# Side-chain preferences of a minibinder against a Pseudonocardiaceae deacetylase

A phenylalanine projects from one helix of the target, a deacetylase from Pseudonocardiaceae. Leucines and a valine surround it, arginines lie farther along, and a neighboring helical stretch presents a glutamine, aspartates, an isoleucine and histidines. A 93-residue minibinder meets this surface with its helices 1 and 4.

Target sequence: MTARLVVSLAGIDTRTLHRCADLAEEMQKRQVPLSLLFAPRRDGAVADWVRTRRAAGDAVLMHGFDHSPEPRARRTVSLARRAEFGALPAHEAGLRLTAAVSAMERLGLSTDSFAPPRWHASRGTLTALRRKGFSLCADLHGVHDLTTEGVHRARVLGFAQTERGETLWCFTYVLAAARTARRGGLIRLAVDAADLVRPGPRQAVLDAIDIARHHGATGVTYPEVLKAPAESRKASTGAVTVPAGI

Starting binder sequence: MSEKKLKKILREIIDLLKFYKKKYKDDEEIKEIVKEFIDLIKELEKDPDPEYIERFEKILKKRSVTSKDLKINLKNIVEGLRILIEEYKKNKK

Structure prediction before any mutation:
């Protein structure tokens, strides 16, 4: 199987928009599209740019609503449970999705693809997404085809949001991308706009793309991931976004 | 970390260095830097000693790498090697 490369970009705001546009140019040179993660109550100031990118062939995924913490998180819990859609039952997820869908429509950014904040979606959220007619949910474990219930399993490669250990993250990011490409897997690179501020992470993103393509990976958007046969529905694995094996 | 896992990661770093040699072929220094790095990594495979990290740093100081992108990538490799060897030695006890 030919390796596939999907690159998401999230956290775009007016301060980082210039850097995101520069990244989009580099992606175009490499013939790799972007998958833009857009939160309608958080990212509205950059909606025009996002619409322009979708017209140019990038994908848009709904990235939650406003990224507020899960409403009932009262005690110290894992970061996954504090995610906006990480612990919601289906009814509560559905109400929030109704608001988010309406907001996306008003911005001209309607989509049937979802990537939950922090890559965490509860089973209730997945149920609500199906009921709302979404085709795709990209979470920590993989890319869910919500119409067939198939899953393209792949971990998400991203950066810690701290300068401490940045060199380690850059090193691991590139090695993990290369490793996955050599195995013919699905390479999921997660870029936050804040990562582009520092030269190390920016260069690691570009190198990961280049070495993945060197090993035969084809650039795709998240919706295009579903055009290939899914892996088994069998047991989800605990996908790890940290430096694996280092 | 096992000796097998260490050797596997070191060989992956060699693959990465060969990729950088190809990507940055227009930089006059890359060919010699990659050769010297690979030679040292092969010594690390035989004898995982943190003292080798200083030798990698000396190579970077001796060679005048002008590409900022390449310099970043090579510094990332050296720091990754330091962490890898330190982790190996910590678990060996």
């Amino acid at each position: 199987m030919t390796a596939r490369l999907v690159v998401s970009l999230a956290g775009i705001d007016t301060r980082t928009l210039h850097r995101c546009a520069d990244l989009a140019e580099e992606m175009q040179k490499r013939q790799v599209p972007l998958s833009l993660l857009f939160a309608p109550r958080r990212d509205g100031a950059v909606a025009d740019w996002v619409r322009t990118r979708r017209a140019a062939g990038d994908a848009v995924l709904m990235h939650g609503f406003d990224h507020s913490p899960e409403p009932r998180a009262r005690r110290t819990v894992s970061l996954a449970r504090r995610a906006e859609f990480g612990a919601l039952p289906a009814h509560e997820a559905g109400l929030r999705l109704t608001a988010a869908v309406s907001a996306m429509e008003r911005l001209g950014l309607s989509t049937d693809s979802f990537a939950p904040p922090r890559w965490h979606a509860s089973r209730g959220t997945l149920t609500a997404l199906r009921r709302k007619g979404f085709s795709l949910c990209a979470d920590l474990h993989g890319v869910h085809d919500l119409t067939t219930e198939g899953v393209h399993r792949a971990r998400v490669l991203g950066f810690a949001q701290t300068e401490r250990g940045e060199t380690l993250w850059c090193f691991t990011y590139v090695l993990a991308a290369a490793r996955t490409a050599r195995r013919g897997g699905l390479i999921r690179l997660a870029v936050d706009a804040a990562d582009l501020v520092r030269p190390g992470p920016r260069q690691a993103v570009l190198d990961a793309i280049d070495i993945a393509r060197h090993h035969g990976a084809t650039g795709v958007t998240y919706p295009e991931v579903l055009k290939a046969p899914a892996e088994s529905r069998k047991a989800s694995t605990g996908a790890v976004t940290v430096p694996a094996g280092i | 970390m096992s000796e097998k896992k260490l050797k596997k990661i070191l060989r992956e770093i060699i693959d990465l260095l060969k990729f950088y040699k190809k990507k940055y072929k227009d930089d006059e220094e890359i060919k010699e830097i990659v050769k010297e790095f690979i030679d040292l990594i092969k010594e690390l495979e035989k004898d995982p000693d943190p003292e080798y990290i200083e030798r990698f740093e000396k190579i970077l100081k001796k060679r005048s790498v002008t590409s900022k992108d390449l310099k970043i990538n090579l510094k990332n490799i050296v720091e990754g090697l330091r962490i890898l060897i330190e982790e190996y030695k910590k678990n060996k006890k």

All structures and binding outcomes here are computed predictions, and none comes from an assay. Each variant is made from, and compared with, the best design so far, called the parent.

## Helices 1 and 4 across the site

The edit F19→S shortens a binder helix 1 residue whose ring rests against target D210, I211 and H214. In terms of predicted binding, it is a step backward from the parent. S19 reaches only H214, and binder K23 loses its salt bridge to target D207. Serine is probably too small and polar to cover this patch, and F19 stays.

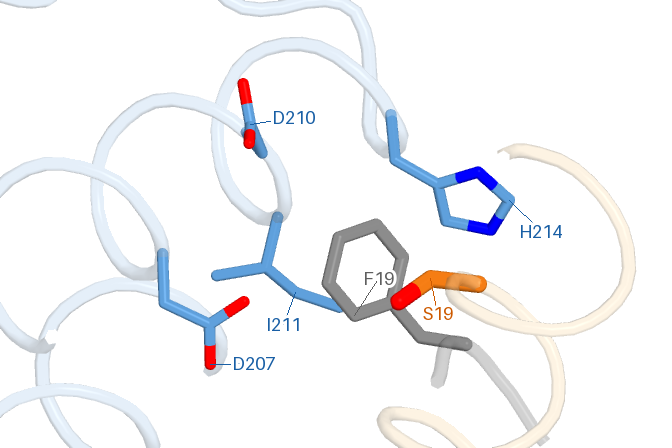
F19→S beside target D207, D210, I211 and H214, with the old side chain gray, the new one orange and target residues blue. These views use one predicted model apiece and draw its polar contacts as dashes; the text follows the consensus of the predictions, so the two can differ.

On binder helix 4, N76→D adds a charge to a residue that grazes target T167, C170 and F171. The prediction is that it sharply reduces binding, and it is discarded. No reliable pose emerges, so its contacts are unknown. A carboxylate may pay heavily for shedding water beside this largely nonpolar surface.

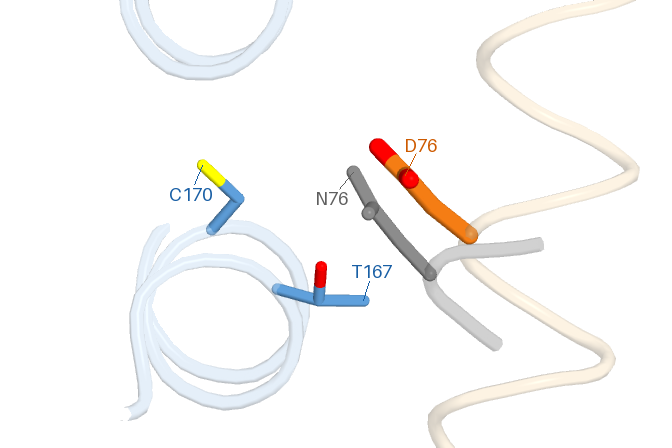
N76→D beside target T167 and C170.

The adjacent edit, I77→N, puts an amide where the binder's isoleucine brushes target F171. As modelled, the binder performs like the parent. N77 lies against F171 and binder L84 reaches target L168 and F171, while binder Y24 loses its hydrogen bond to target Q203. These shifts may offset one another. I77 is retained.

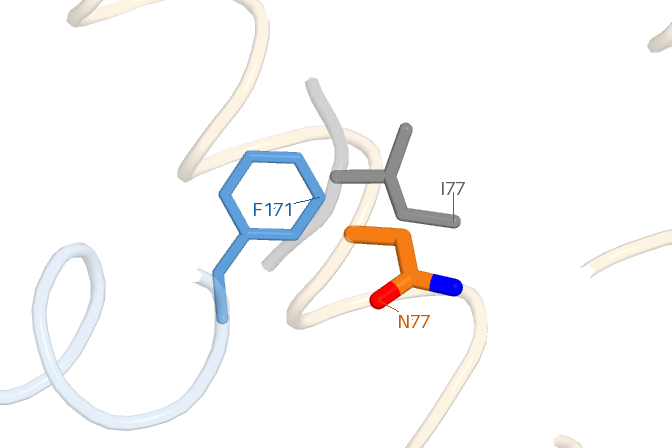
I77→N beside target F171.

Y20→W replaces a binder helix 1 tyrosine that both leans on target D207 and hydrogen bonds to it. For this variant, the interface is predicted to bind worse. W20 makes only glancing contact with D207 and no hydrogen bond. The larger indole presumably cannot place its donor where the hydroxyl sits, and Y20 stays.

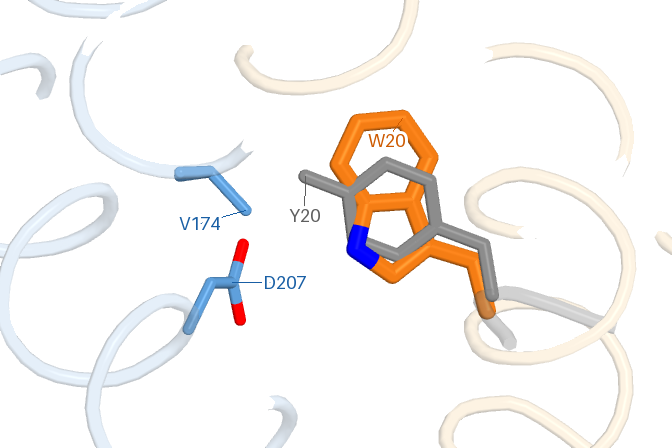
Y20→W beside target V174 and D207.

## The target-facing side of helix 4

N73→H, E79→K and I83→L come together. In the parent, binder N73 hydrogen bonds to target D207, E79 touches target T167, and I83 meets target L168. The variant is expected to lose a great deal of affinity and is dropped. It cannot be placed on the target with confidence. The bulkier histidine or the charge reversal could be responsible, but neither is isolated.

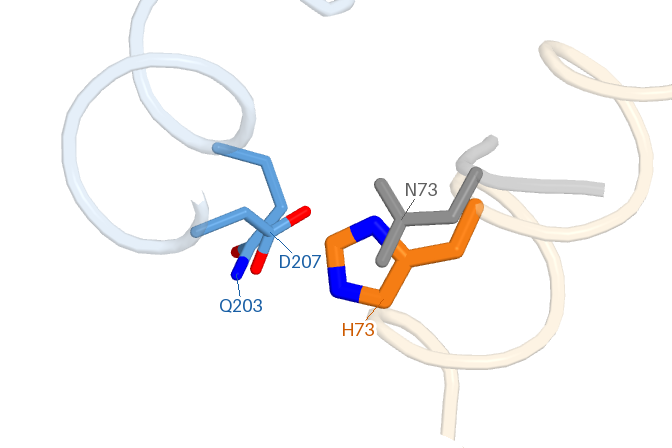
N73→H beside target Q203 and D207.

E12→Y, N73→Y and G80→I all enlarge binder side chains. E12, on helix 1, forms salt bridges with target R179 and R182, N73 bonds to target D207, and G80 skims target F171. In terms of computed binding, the combination is a large step backward, and the parent stands. No dependable pose results. Lost charge pairing and crowding along helix 4 are both plausible causes.

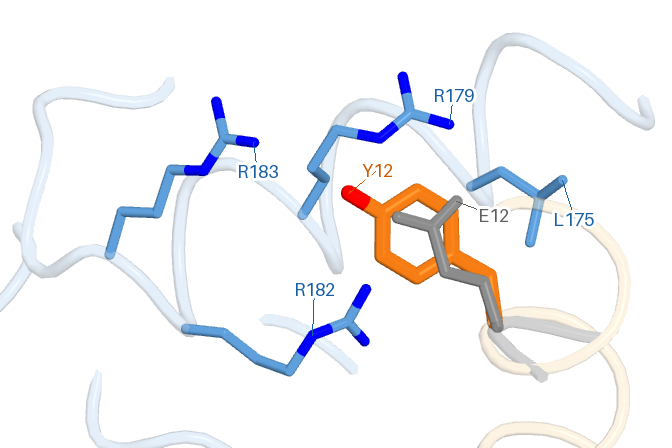
E12→Y, with the variant laid onto the parent's pose, beside target L175, R179, R182 and R183.

N73→H is next paired with E79→T, again altering the binder's contacts with target D207 and T167. The pair is predicted to reduce binding and is not kept. H73 hydrogen bonds to target Q203 and D207, and T79 still meets T167. However, binder L16 leaves target V174, binder I72 leaves target P199, and binder Y24 loses its bond to Q203. Accommodating the ring may cost more nearby than its new bond returns, though T79 could contribute.

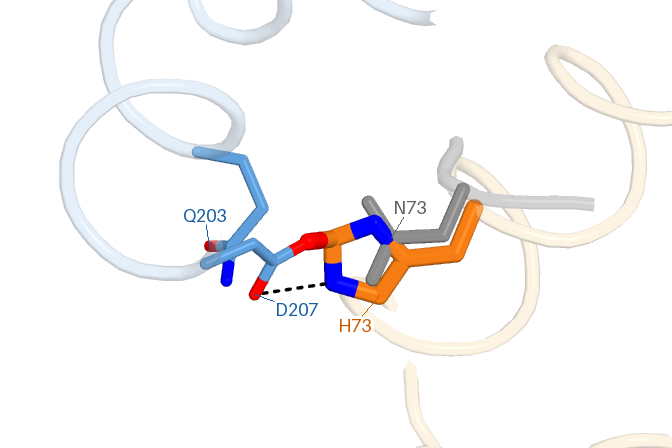
N73→H, from the variant with E79→T, beside target Q203 and D207.

K5→R and I72→L are conservative edits. Binder K5, on helix 1, has no lasting target contact, while I72 rests on target P199. The modelled binder underperforms the parent, which is retained. R5 also finds no steady partner, L72 touches target P199 and Q203, and binder L16 slips off target V174. Leucine's different branching may shift the fit, but the contacts give no clear explanation.

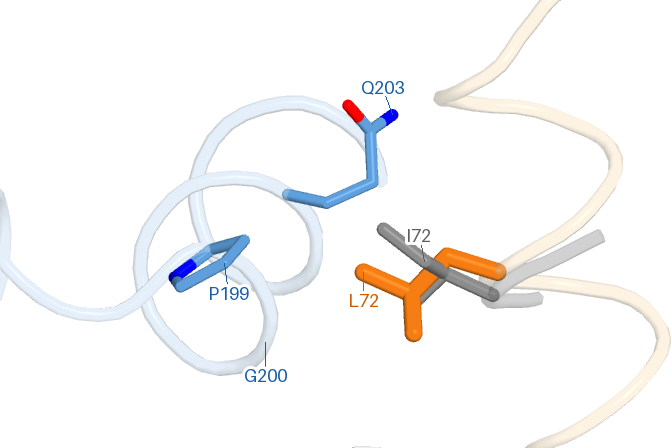
I72→L beside target P199, G200 and Q203.

## Helix 1 and the target's charged residues

F19→M exchanges the binder ring lying on target D210, I211 and H214 for a flexible thioether chain. For this variant, the interface is predicted to bind far better, and it becomes the parent. M19 keeps the same partners, while binder L16 trades target L175 for I211 and binder E12 settles against target R179. The links from binder K23 to target D207 and from binder Y24 to target Q203 disappear. Taken with the serine result, this suggests that the patch needs nonpolar reach and accommodates a pliable chain better than a rigid ring.

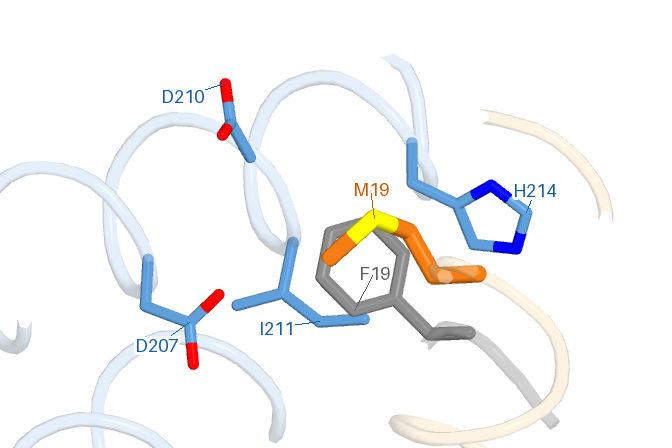
F19→M beside target D207, D210, I211 and H214.

Y20→F removes only the hydroxyl through which the binder's tyrosine bonds to target D207. The variant is expected to suffer a large loss of affinity, so Y20 stays. F20 still rests on D207 but cannot hydrogen bond. Since tryptophan also forfeits this bond, a well-placed hydroxyl is probably what the position requires.

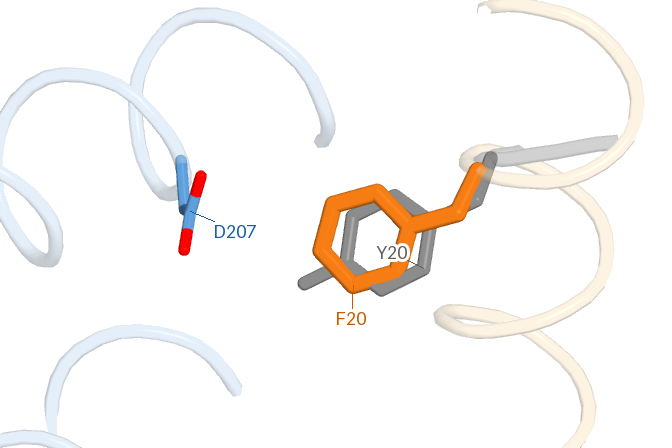
Y20→F beside target D207.

E12→P, D69→P and I77→T span both contacting helices. Binder E12 pairs with target R179 and R182, D69 lies against target Q203, and I77 brushes target F171. In terms of predicted binding, this is a major setback, and the edits are dropped. P12 touches R179 without the salt bridges, P69 and T77 keep their predecessors' contacts, and binder D15 loses a hydrogen bond to target H215. Lost charge pairing and proline's disruption of helical backbone bonding may both contribute.

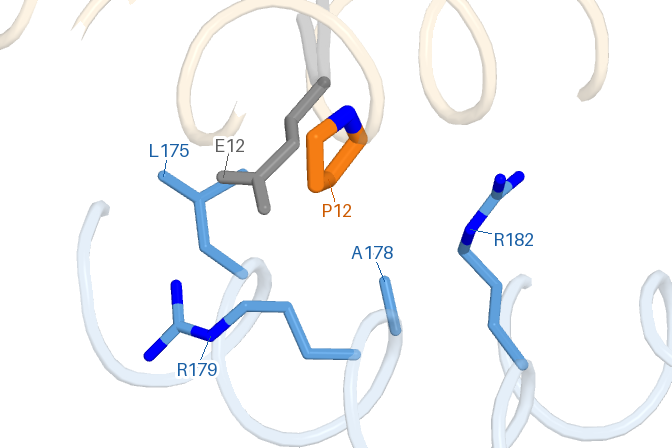
E12→P beside target L175, A178, R179 and R182.

M19→S and I72→S shrink binder side chains that cover target D210, I211 and H214, and target Q203, respectively. The calculation indicates that the pair greatly reduces binding, and the parent is unchanged. No trustworthy pose is found. Loss of nonpolar bulk would fit the earlier result with S19, although the share due to S72 is unknown.

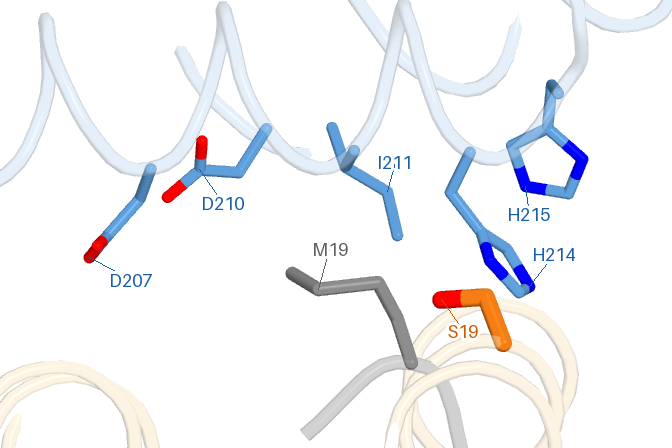
M19→S beside target D207, D210, I211, H214 and H215.

## Around target F171 and Q203

D69→S, N76→I and G80→S all lie on binder helix 4. D69 touches target Q203, N76 grazes target T167, C170, F171 and G200, and G80 just reaches F171. The modelled binder outperforms the parent, and all three edits are carried forward. S69 hydrogen bonds to Q203, I76 fits against T167, C170 and F171, and S80 meets F171. Binder I77 and L84 also close onto target F171 and L168, respectively. Better nonpolar coverage is a likely reason, consistent with the poor showing of aspartate at 76, but no edit can be credited alone.

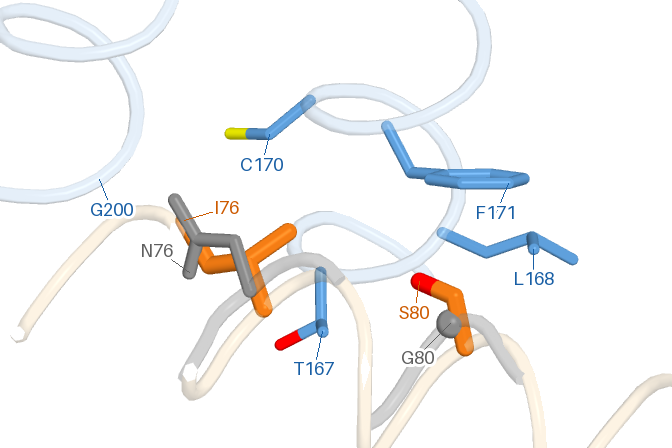
N76→I and G80→S beside target T167, L168, C170, F171 and G200.

I13→T and N73→S alter a binder helix 1 residue resting on target F171 and the helix 4 residue bonded to target D207. For this variant, the interface is predicted to bind better, making it the new parent. T13 keeps F171, and S73 hydrogen bonds to both target Q203 and D207. Binder S80 gains a hydrogen bond to the backbone of target T167, and binder I76 reaches target G200. Histidine at 73 bonds to the same partners, so serine's advantage may be a small size that lets helix 4 sit closer. The contribution of T13 is not separated.

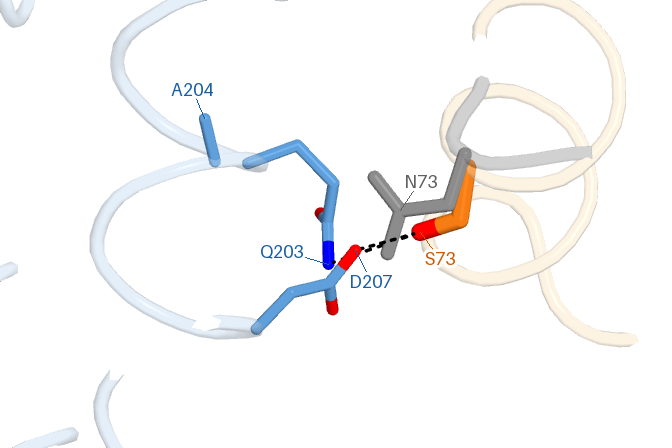
N73→S beside target Q203, A204 and D207.

## Along the target helix from T167 to R182

E12→Q neutralizes the binder glutamate that touches target L175 and pairs with target R179 and R182, while I83→V trims the binder's contact with target L168. The variant is expected to keep about the affinity of the parent and is not adopted. Q12 still lies against L175 and R179 and now hydrogen bonds to R179, while V83 scarcely reaches L168. The amide may make up for the lost salt bridges.

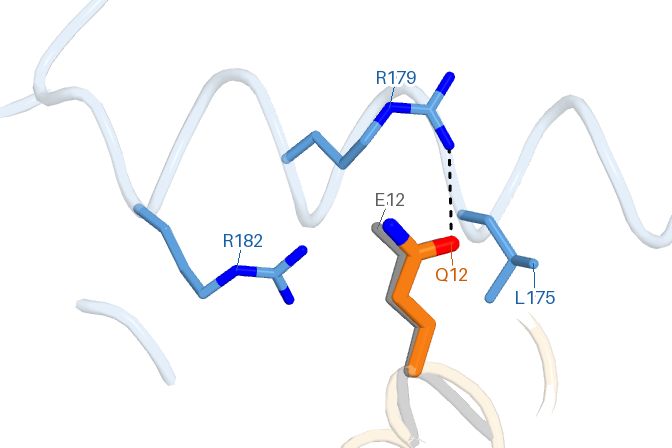
E12→Q beside target L175, R179 and R182.

K8→D, L16→M and S69→F are made together. On binder helix 1, K8 sits near the like-charged target R179 and L16 touches target V174 and I211. On helix 4, S69 bonds to target Q203. In terms of predicted binding, the set is neither a gain nor a loss, and the parent stays. D8 has no steady contact, M16 lies on target F171, V174 and L175, and F69 only brushes target R202 and Q203. Relief of charge repulsion may balance the lost hydrogen bond.

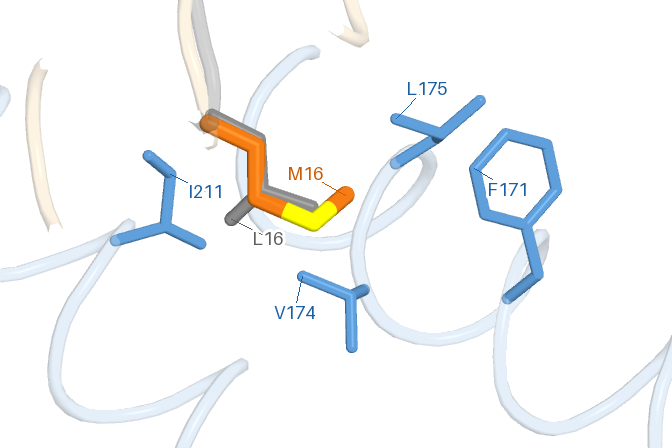
L16→M beside target F171, V174, L175 and I211.

E79→D and I83→V shorten the binder residues touching target T167 and L168. The prediction is essentially no change in binding, and neither edit is kept. Both new side chains make only faint contact with those partners, suggesting that this end of helix 4 gains little from the longer chains.

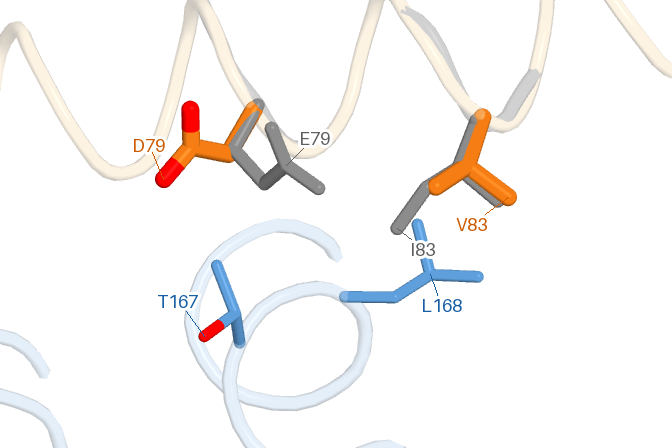
E79→D and I83→V beside target T167 and L168.

L16→A and K22→L both fall on binder helix 1, where L16 meets target V174 and I211 and K22 skims target H214. As modelled, the binder performs like the parent, which is retained. A16 scarcely reaches I211, L22 remains marginal at H214, and binder L81 loses contact with target F171. L16 may matter less than its contacts imply, unless L22 compensates.

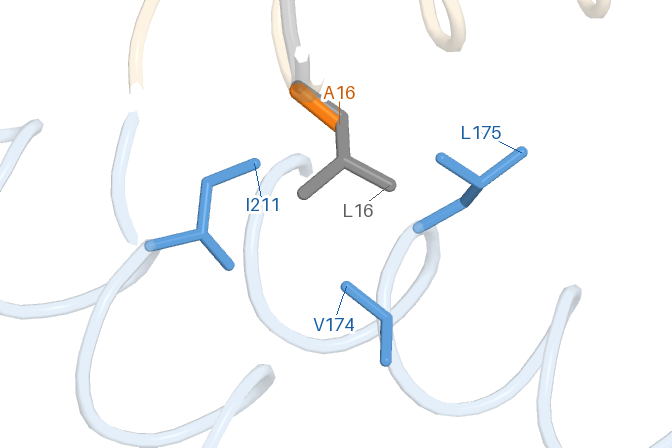
L16→A beside target V174, L175 and I211.

## The whole interface

The best design carries I13→T, F19→M, D69→S, N73→S, N76→I and G80→S. It is predicted to bind far better than the starting design, and its interface is modelled with confidence.

Best binder sequence: MSEKKLKKILRETIDLLKMYKKKYKDDEEIKEIVKEFIDLIKELEKDPDPEYIERFEKILKKRSVTSKSLKISLKIIVESLRILIEEYKKNKK

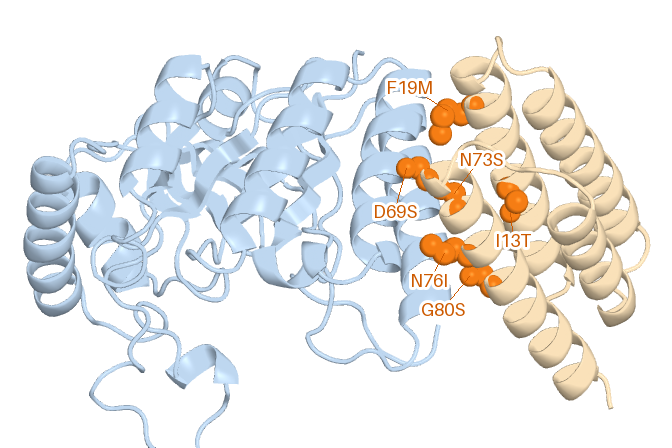
The whole final complex, with the target pale blue, the binder pale orange and side chains that differ from the start as orange spheres.

The predictions most clearly favor two features on binder helix 1. Position 19 prefers a long, flexible, nonpolar chain over target D210, I211 and H214, with methionine ahead of phenylalanine and serine behind both. Position 20 prefers tyrosine, whose hydroxyl bonds to target D207.

On helix 4, the predictions favor isoleucine at 76 against target T167, C170 and F171, with small hydrogen-bonding residues at 73, facing target Q203 and D207, and at 80, facing the target T167 backbone. These preferences rest largely on combined edits. Binder positions 8, 16, 22, 69, 77, 79 and 83 appear more tolerant, and position 12 accepts glutamate or glutamine beside target R179.

The predictions disfavor aspartate at binder position 76, a short polar residue at 19 and loss of the hydroxyl at 20. With less certainty about the individual edits, they also disfavor rings at 73, a bulky side chain at 80, and prolines in the contacting helices.